# Mutating a nanobody against a gamma carbonic anhydrase family protein

The target was a gamma carbonic anhydrase family protein from Chloroflexota.

Target sequence: MIRSLKGSTPIVHSSAYVSEAAYLIGEVEIGENSSIWPGAVLRGDTGKIVVGKNTNIQDNSVVHADNGAHIGDGVTLGHGVVCHARSVGANSLLGNGCTVNDGAEIGEGSIIASGAVVLEEVKIPPGSLVVGIPAKVLGPTTARHREMIQSTGEHYVQRGREYKAEGLE

Starting nanobody, numbered sequentially like the target: QVQLQESGGGLVQAGGSLRLSCAASGSISRFDSMGWYRQAPGKEREFVAAISWGGSTYYRDSVKGRFTISRDNAKNTVYLQMNSLKPEDTAVYYCAAFRLSGTDARLYWGQGTQVTVSS

Co-folded model of the target and the binder:
């Protein structure tokens, strides 16, 4: 479901997959080969939401931030993520069920562990493994972590093409 | 289920040494990193050391040169050799293990082992 608000309509790249059960409203941009899965909500009503290329926003995840949001390239938001981040840097992964509160900035190549809660305005350095409630930097991500994130992203690019070909948008 | 079991804690005099071990058991055969945290009474849990599956090591500044982390991937076991122990190293030491599987990014904790350094 793609809906306009006050003259702004989501712009979706022709190669991107957006589920028929997803809900995109207002100022939203979805980049090349990105995928938005069933039950996901991107609400661009208090600022523009920009999603880069090769990014997947999985089932039942929410993107909404008070001053807009920038989700970089090759980013994975797992299932049931609540994302109020100002920015999520490229090649990062937000684990299942995590919450990123308003104004937080997630540096590129970072992992937010499943169920973690990142507090308001927290700035996570690039390459950080972040866990807990409240979330704290546990240590650096490794090259293997970055390879696994890339592999997940490639899988979702391919899966999005399959769903698009099946007419599930 | 994943279970982490620490051992090797105890009472030691300042300047002494202890070796902690933590074995992971259960359904997961590989952890992307394993490490140690510690918590003194009335204080927050703090990072001590971590080691990746590939052997890269990370240490809190206050323990560098005194503590050495290592792991045996075949046994799913991480070790912490603690030398030149100081009273301020007194804490409960917790083993932690991290696994990424798709978007399931989970940290597992052990029950903790007491380390007490007397002056």
């Amino acid at each position: 479901m793609i809906r306009s608000l006050k003259g702004s309509t989501p712009i979706v790249h022709s190669s991107a997959y957006v589920s028929e059960a997803a809900y995109l409203i207002g100022e939203v941009e979805i980049g090349e080969n990105s995928s938005i899965w069933p039950g996901a909500v991107l609400r661009g009503d208090t600022g523009k939401i920009v999603v880069g290329k090769n990014t997947n926003i999985q089932d039942n995840s929410v993107v909404h931030a008070d001053n807009g949001a920038h989700i970089g390239d090759g980013v994975t938001l797992g299932h049931g993520v609540v994302c109020h981040a100002r920015s999520v840097g490229a090649n990062s992964l937000l684990g299942n069920g995590c919450t990123v509160n308003d104004g937080a900035e997630i540096g590129e190549g970072s992992i937010i562990a499943s169920g973690a809660v990142v507090l308001e305005e927290v700035k996570i350095p690039p390459g950080s493994l972040v866990v807990g409630i409240p979330a704290k930097v546990l240590g650096p991500t490794t090259a293997r972590h970055r390879e696994m994130i890339q592999s997940t992203g490639e899988h979702y690019v391919q899966r999005g093409r399959e769903y698009k070909a099946e007419g599930l948008e | 289920q994943v279970q982490l079991q620490e051992s090797g804690g105890g009472l030691v005099q300042a300047g002494g040494s202890l070796r902690l071990s933590c074995a992971a058991s259960g359904s997961i055969s590989r952890f992307d990193s394993m490490g140690w945290y510690r918590q003194a009474p009335g204080k927050e849990r703090e990072f001590v050391a971590a080691i990746s599956w590939g052997g890269s090591t990370y240490y809190r500044d206050s323990v560098k040169g005194r503590f050495t982390i290592s792991r045996d991937n075949a046994k799913n076991t991480v070790y912490l050799q603690m030398n030149s122990l100081k009273p301020e190293d007194t804490a409960v030491y917790y083993c932690a293990a991290f696994r990424l599987s798709g978007t399931d990014a989970r940290l597992y904790w052990g029950q903790g082992t007491q380390v007490t350094v007397s002056s």

All structures and outcomes here were predicted by computation, and none was measured experimentally.

## CDR2 and CDR3 near target Pro140 and Ser114

The first mutant had histidine in place of the binder's Tyr58, a CDR2 residue that rested against target Pro140. This mutation tended to leave predicted binding alone. Histidine also lay against Pro140, suggesting that either ring could supply this contact. The starting design remained the parent.

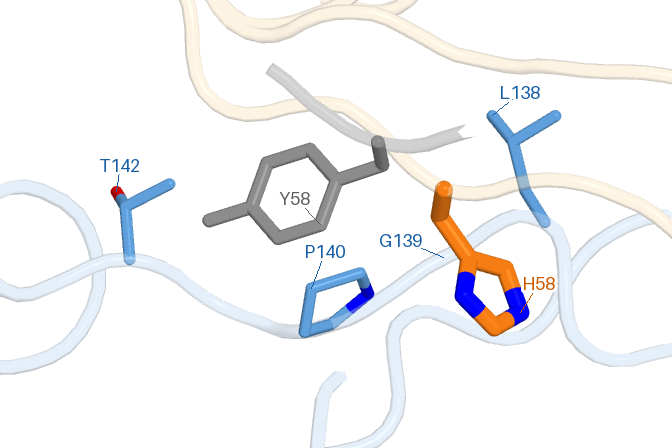
Histidine (orange) in place of Tyr58 (gray), with target Leu138, Gly139, Pro140 and Thr142 in blue. Throughout, dashed lines are the polar contacts of just the one model drawn; some don't hold up in repeat predictions, and the text doesn't count them.

Histidine in place of Arg106 altered a CDR3 residue with no consistent target contact. The change was neutral for modelled binding and was not kept. Histidine only grazed target Ser114, so neither side chain seemed to contribute much.

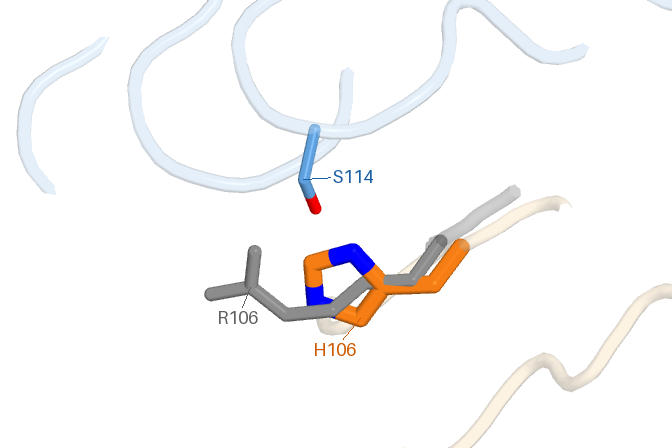
Histidine in place of Arg106, with target Ser114.

## CDR1 and the target helix

Serine in place of Asp32 changed a CDR1 residue that brushed Arg144, His145 and Met148 on a target helix. In this mutant, predicted recognition of the target was better, and it became the parent. Ser32 formed a hydrogen bond to target His145, and binder Arg30 no longer sat near the similarly charged target Arg144. The new bond, reduced repulsion or both may have helped.

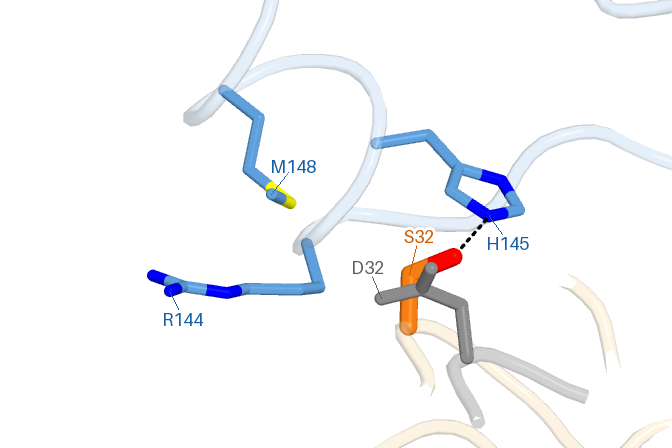
Serine in place of Asp32, with target Arg144, His145 and Met148.

## CDR3 against the target's strands and loops

The next mutant had tyrosine in place of Leu107, which packed against Val131 and Leu138 on the target's strands. Its computed effect on binding was judged neutral, and leucine stayed. Tyrosine kept Val131 and exchanged Leu138 for target Ala113, probably an even trade of nonpolar contacts.

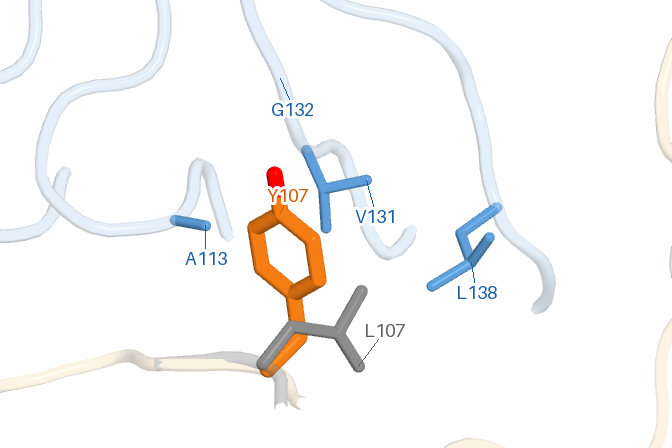
Tyrosine in place of Leu107, with target Ala113, Val131, Gly132 and Leu138.

Tryptophan in place of Ala105 altered a residue that sat against target Ala113 and made backbone hydrogen bonds with target Ser114. With this mutation, the nanobody was predicted to bind far worse, so alanine was retained. No reliable bound arrangement emerged, leaving the new contacts unknown. The bulky indole probably could not fit where the two backbones approached so closely.

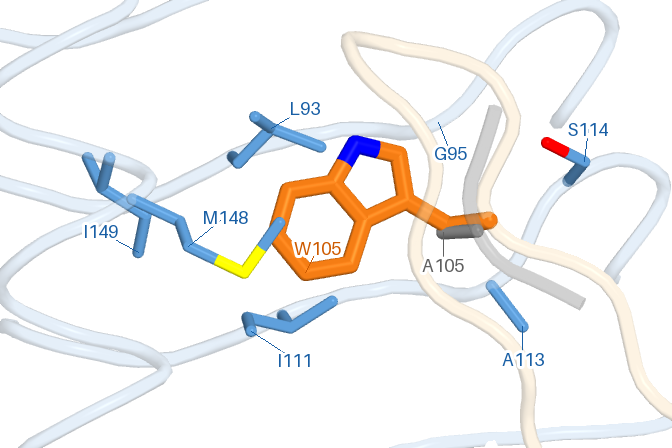
Tryptophan in place of Ala105, with target residues including Leu93, Ile111, Ala113 and Ser114.

Valine in place of Leu107 shortened the side chain touching target Val131 and Leu138. With valine present, the binder's grip was expected to hold, and the parent was unchanged. Valine reached only Val131, suggesting that this position's contact with Leu138 was dispensable.

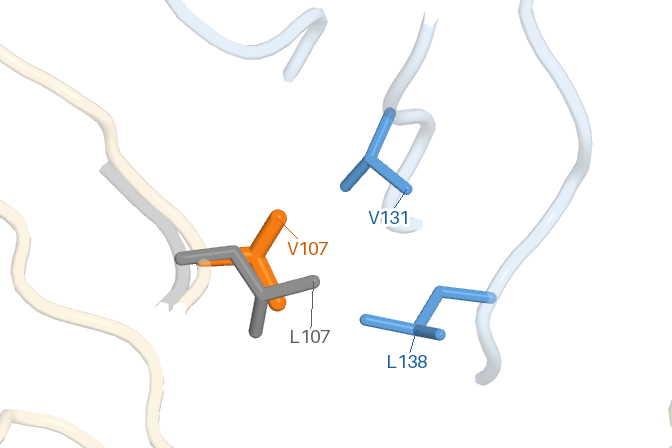
Valine in place of Leu107, with target Val131 and Leu138.

Serine in place of Asp104 removed a charge from a residue that skimmed target Asn96 and Ser114. This mutation made little difference to predicted binding and was set aside. Serine touched the same pair just as lightly, so the charge apparently mattered little.

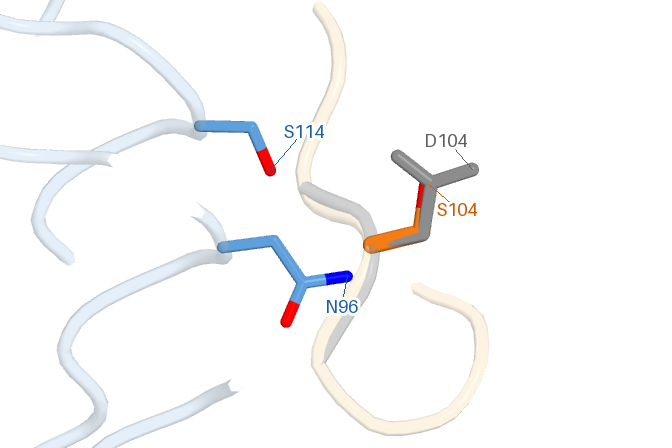
Serine in place of Asp104, with target Asn96 and Ser114.

## CDR2 along target Pro140 to Arg144

Serine in place of Trp53 removed a large ring that made only glancing contact with target Arg144. The change helped modelled binding, and this mutant became the parent, with Ser32 retained. Serine's contact with Arg144 was equally marginal, so the contacts at this position did not explain the gain. Less bulk may have let CDR2 settle differently.

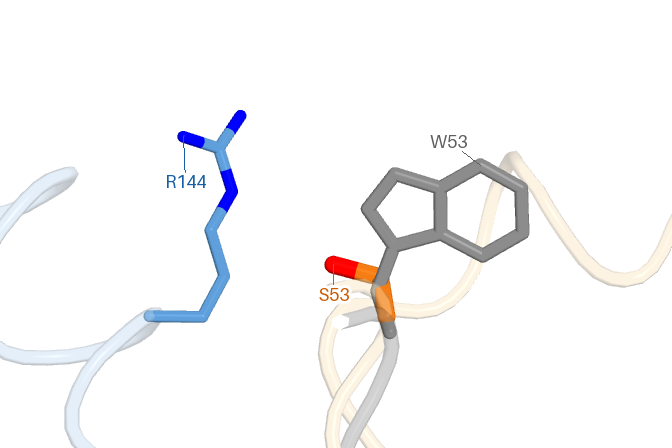
Serine in place of Trp53, with target Arg144.

Next came tryptophan in place of Tyr58. In this parent, the tyrosine packed against target Pro140 and Thr142 and hydrogen-bonded to the backbone of target Ala143. The mutant's predicted recognition of the target was poorer, and it was dropped. Tryptophan kept only Pro140. In the binder's framework, Phe47 lost target Gly139 and Pro140, while Trp109 lost target Leu138, suggesting that the larger ring shifted the nanobody.

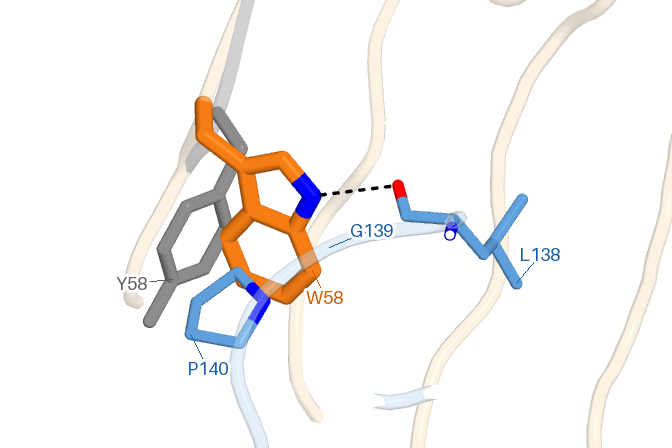
Tryptophan in place of Tyr58, with the parent overlaid on the mutant's pose beside target Leu138, Gly139 and Pro140.

Serine in place of Tyr58 put a short hydroxyl-bearing side chain where tyrosine met target Pro140, Thr142 and Ala143. The computed verdict on binding was unfavorable, and tyrosine stayed. Serine scarcely reached Pro140, and binder Phe47 lost target Gly139. The hydroxyl was presumably too close to its own backbone to reach Ala143.

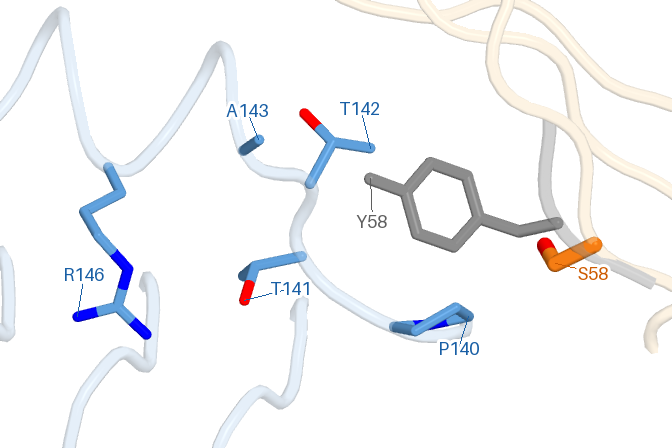
Serine in place of Tyr58, with target Pro140 through Ala143 and Arg146.

Glutamine in place of Tyr58 offered the same three target residues a longer polar side chain. On the model's evidence, this nanobody plausibly bound worse, and it was not carried forward. Glutamine kept only Pro140, and binder Ser52 lost its packing against target Thr142. A flexible amide seemed a poor substitute for a hydroxyl held out on a rigid ring.

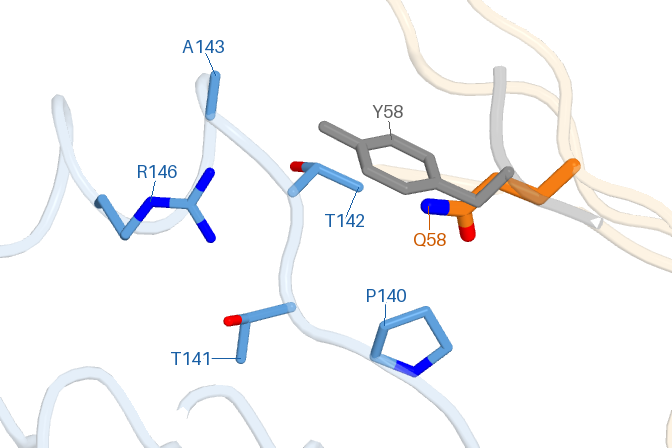
Glutamine in place of Tyr58, with target Pro140 through Ala143 and Arg146.

## The nonpolar patch at target Val131 and Leu138

Isoleucine in place of Leu107 moved the branch point of the CDR3 side chain lying on target Val131 and Leu138. With isoleucine present, the predicted hold on the target stayed about the same, and the parent was retained. Both contacts survived, consistent with a patch that accepted several hydrophobic shapes.

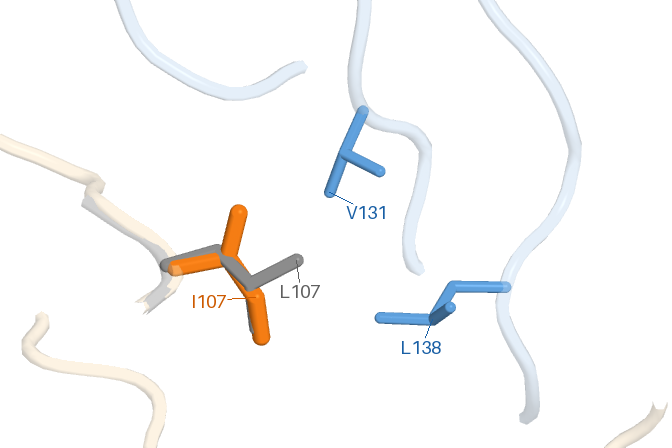
Isoleucine in place of Leu107, with target Val131 and Leu138.

## Around the start of the target helix

Aspartate in place of Ser52 added a negative charge to a CDR2 position that leaned on target Thr142. This mutation improved predicted binding and joined Ser32 and Ser53 in the parent. Asp52 packed against target Thr142 and Arg144, and it hydrogen-bonded to Thr142 and to the target backbone at Ala143 and Arg144. The first turn of a helix exposes unpaired backbone NH groups, which probably suited the carboxylate.

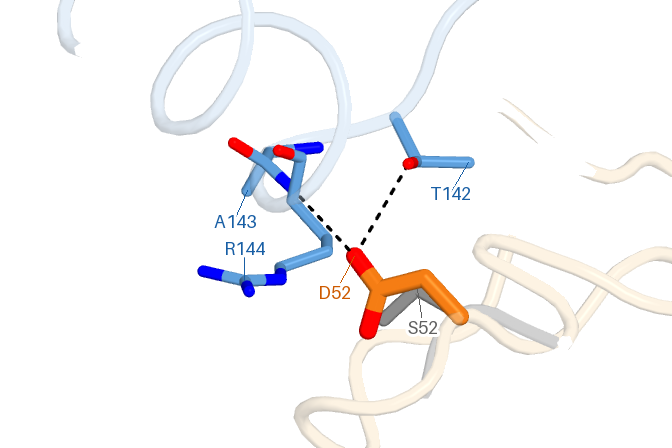
Aspartate in place of Ser52, with target Thr142, Ala143 and Arg144.

Alanine in place of Tyr58 removed the ring that still met target Pro140 and Thr142, along with its bond to target Ala143. The change hurt modelled binding and was discarded. Alanine only brushed Pro140, suggesting that the new bonds from binder Asp52 had not made tyrosine redundant.

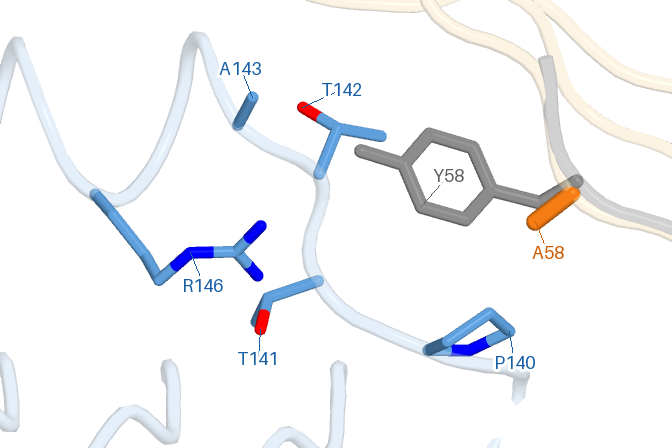
Alanine in place of Tyr58, with target Pro140 through Ala143 and Arg146.

Methionine in place of Tyr58 presented a long nonpolar side chain to those same target residues. Predicted recognition was poorer in this mutant, so tyrosine remained. Methionine packed against both Pro140 and Thr142, but neither it nor binder Asp52 hydrogen-bonded to target Ala143. Packing alone was apparently insufficient.

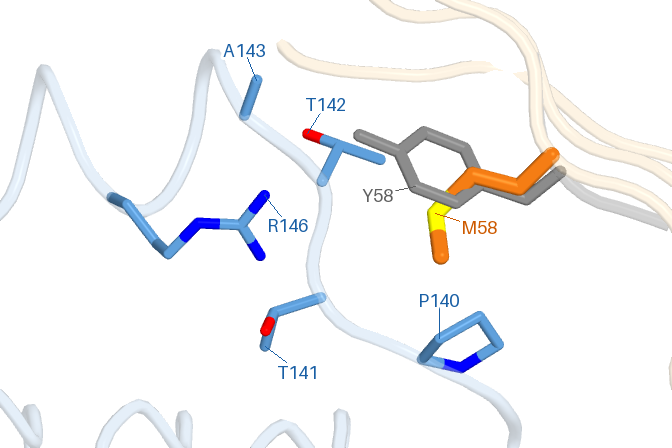
Methionine in place of Tyr58, with target Pro140 through Ala143 and Arg146.

Tyrosine in place of Phe98 added a hydroxyl to a CDR3 ring nestled against target Ile111, Leu129 and His145. Its computed effect on binding was judged unfavorable, and phenylalanine was kept. Tyrosine retained Ile111 and Leu129 but lost His145. The hydroxyl may have lacked room or a bonding partner in this largely nonpolar site.

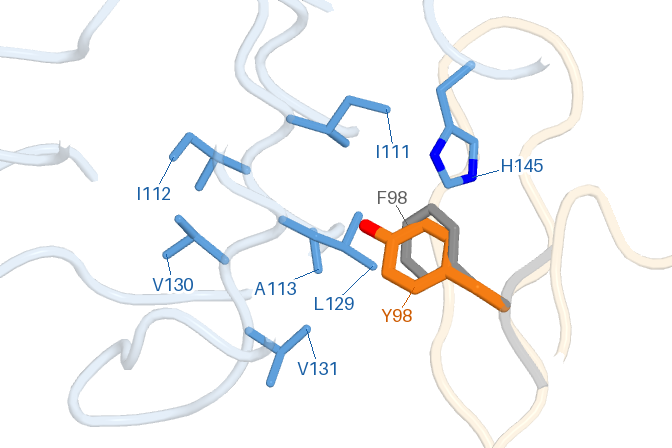
Tyrosine in place of Phe98, with target residues including Ile111, Leu129, Val131 and His145.

## The whole interface

The best design carried serine in place of Asp32, aspartate in place of Ser52 and serine in place of Trp53. It was predicted to bind far better than the starting nanobody, and its interface was modelled with confidence.

Final sequence: QVQLQESGGGLVQAGGSLRLSCAASGSISRFSSMGWYRQAPGKEREFVAAIDSGGSTYYRDSVKGRFTISRDNAKNTVYLQMNSLKPEDTAVYYCAAFRLSGTDARLYWGQGTQVTVSS

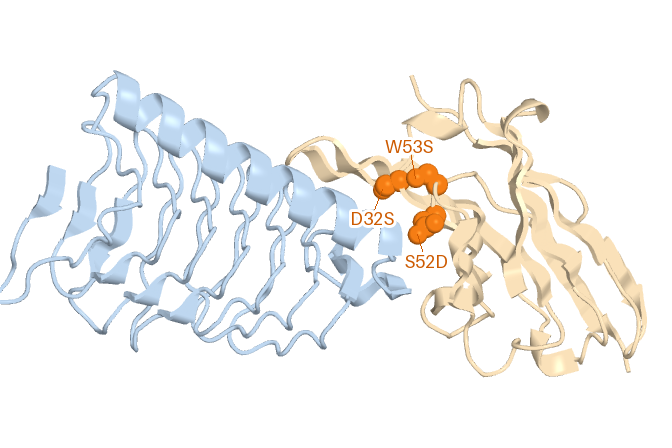
The final complex, with the target in pale blue, the binder in pale orange and the side chains that differ from the start as orange spheres.

Near the target helix, the predictions favored short polar side chains on the binder. Ser32 bonded to target His145, and Asp52 bonded to target Thr142 and the backbone that followed it. Serine was also preferred to tryptophan at binder position 53, for reasons that remained unclear.

They also favored keeping two aromatic residues. Binder Tyr58 combined packing with a hydrogen bond to the target backbone. Only histidine matched it, in an early parent where tyrosine lacked that bond. Binder Phe98 suited target Ile111, Leu129 and His145 better without an added hydroxyl.

Elsewhere in CDR3, the models favored a small residue at position 105, where alanine lay close against target Ala113 and Ser114. Binder position 107 accepted varied hydrophobic side chains, while positions 104 and 106 each tolerated the one mutation tried.

Several binder residues supported the modelled interface but were never varied. Leu100 lay against target Leu93 and Met148, Thr103 bonded to target Asn96 and Ser114, and framework Tyr37, Phe47 and Trp109 covered target Leu138 through Pro140.

The changes the predictions argued against were a bulky ring at binder position 105, a ring hydroxyl at 98, and replacements at 58 that gave up the bond to target Ala143.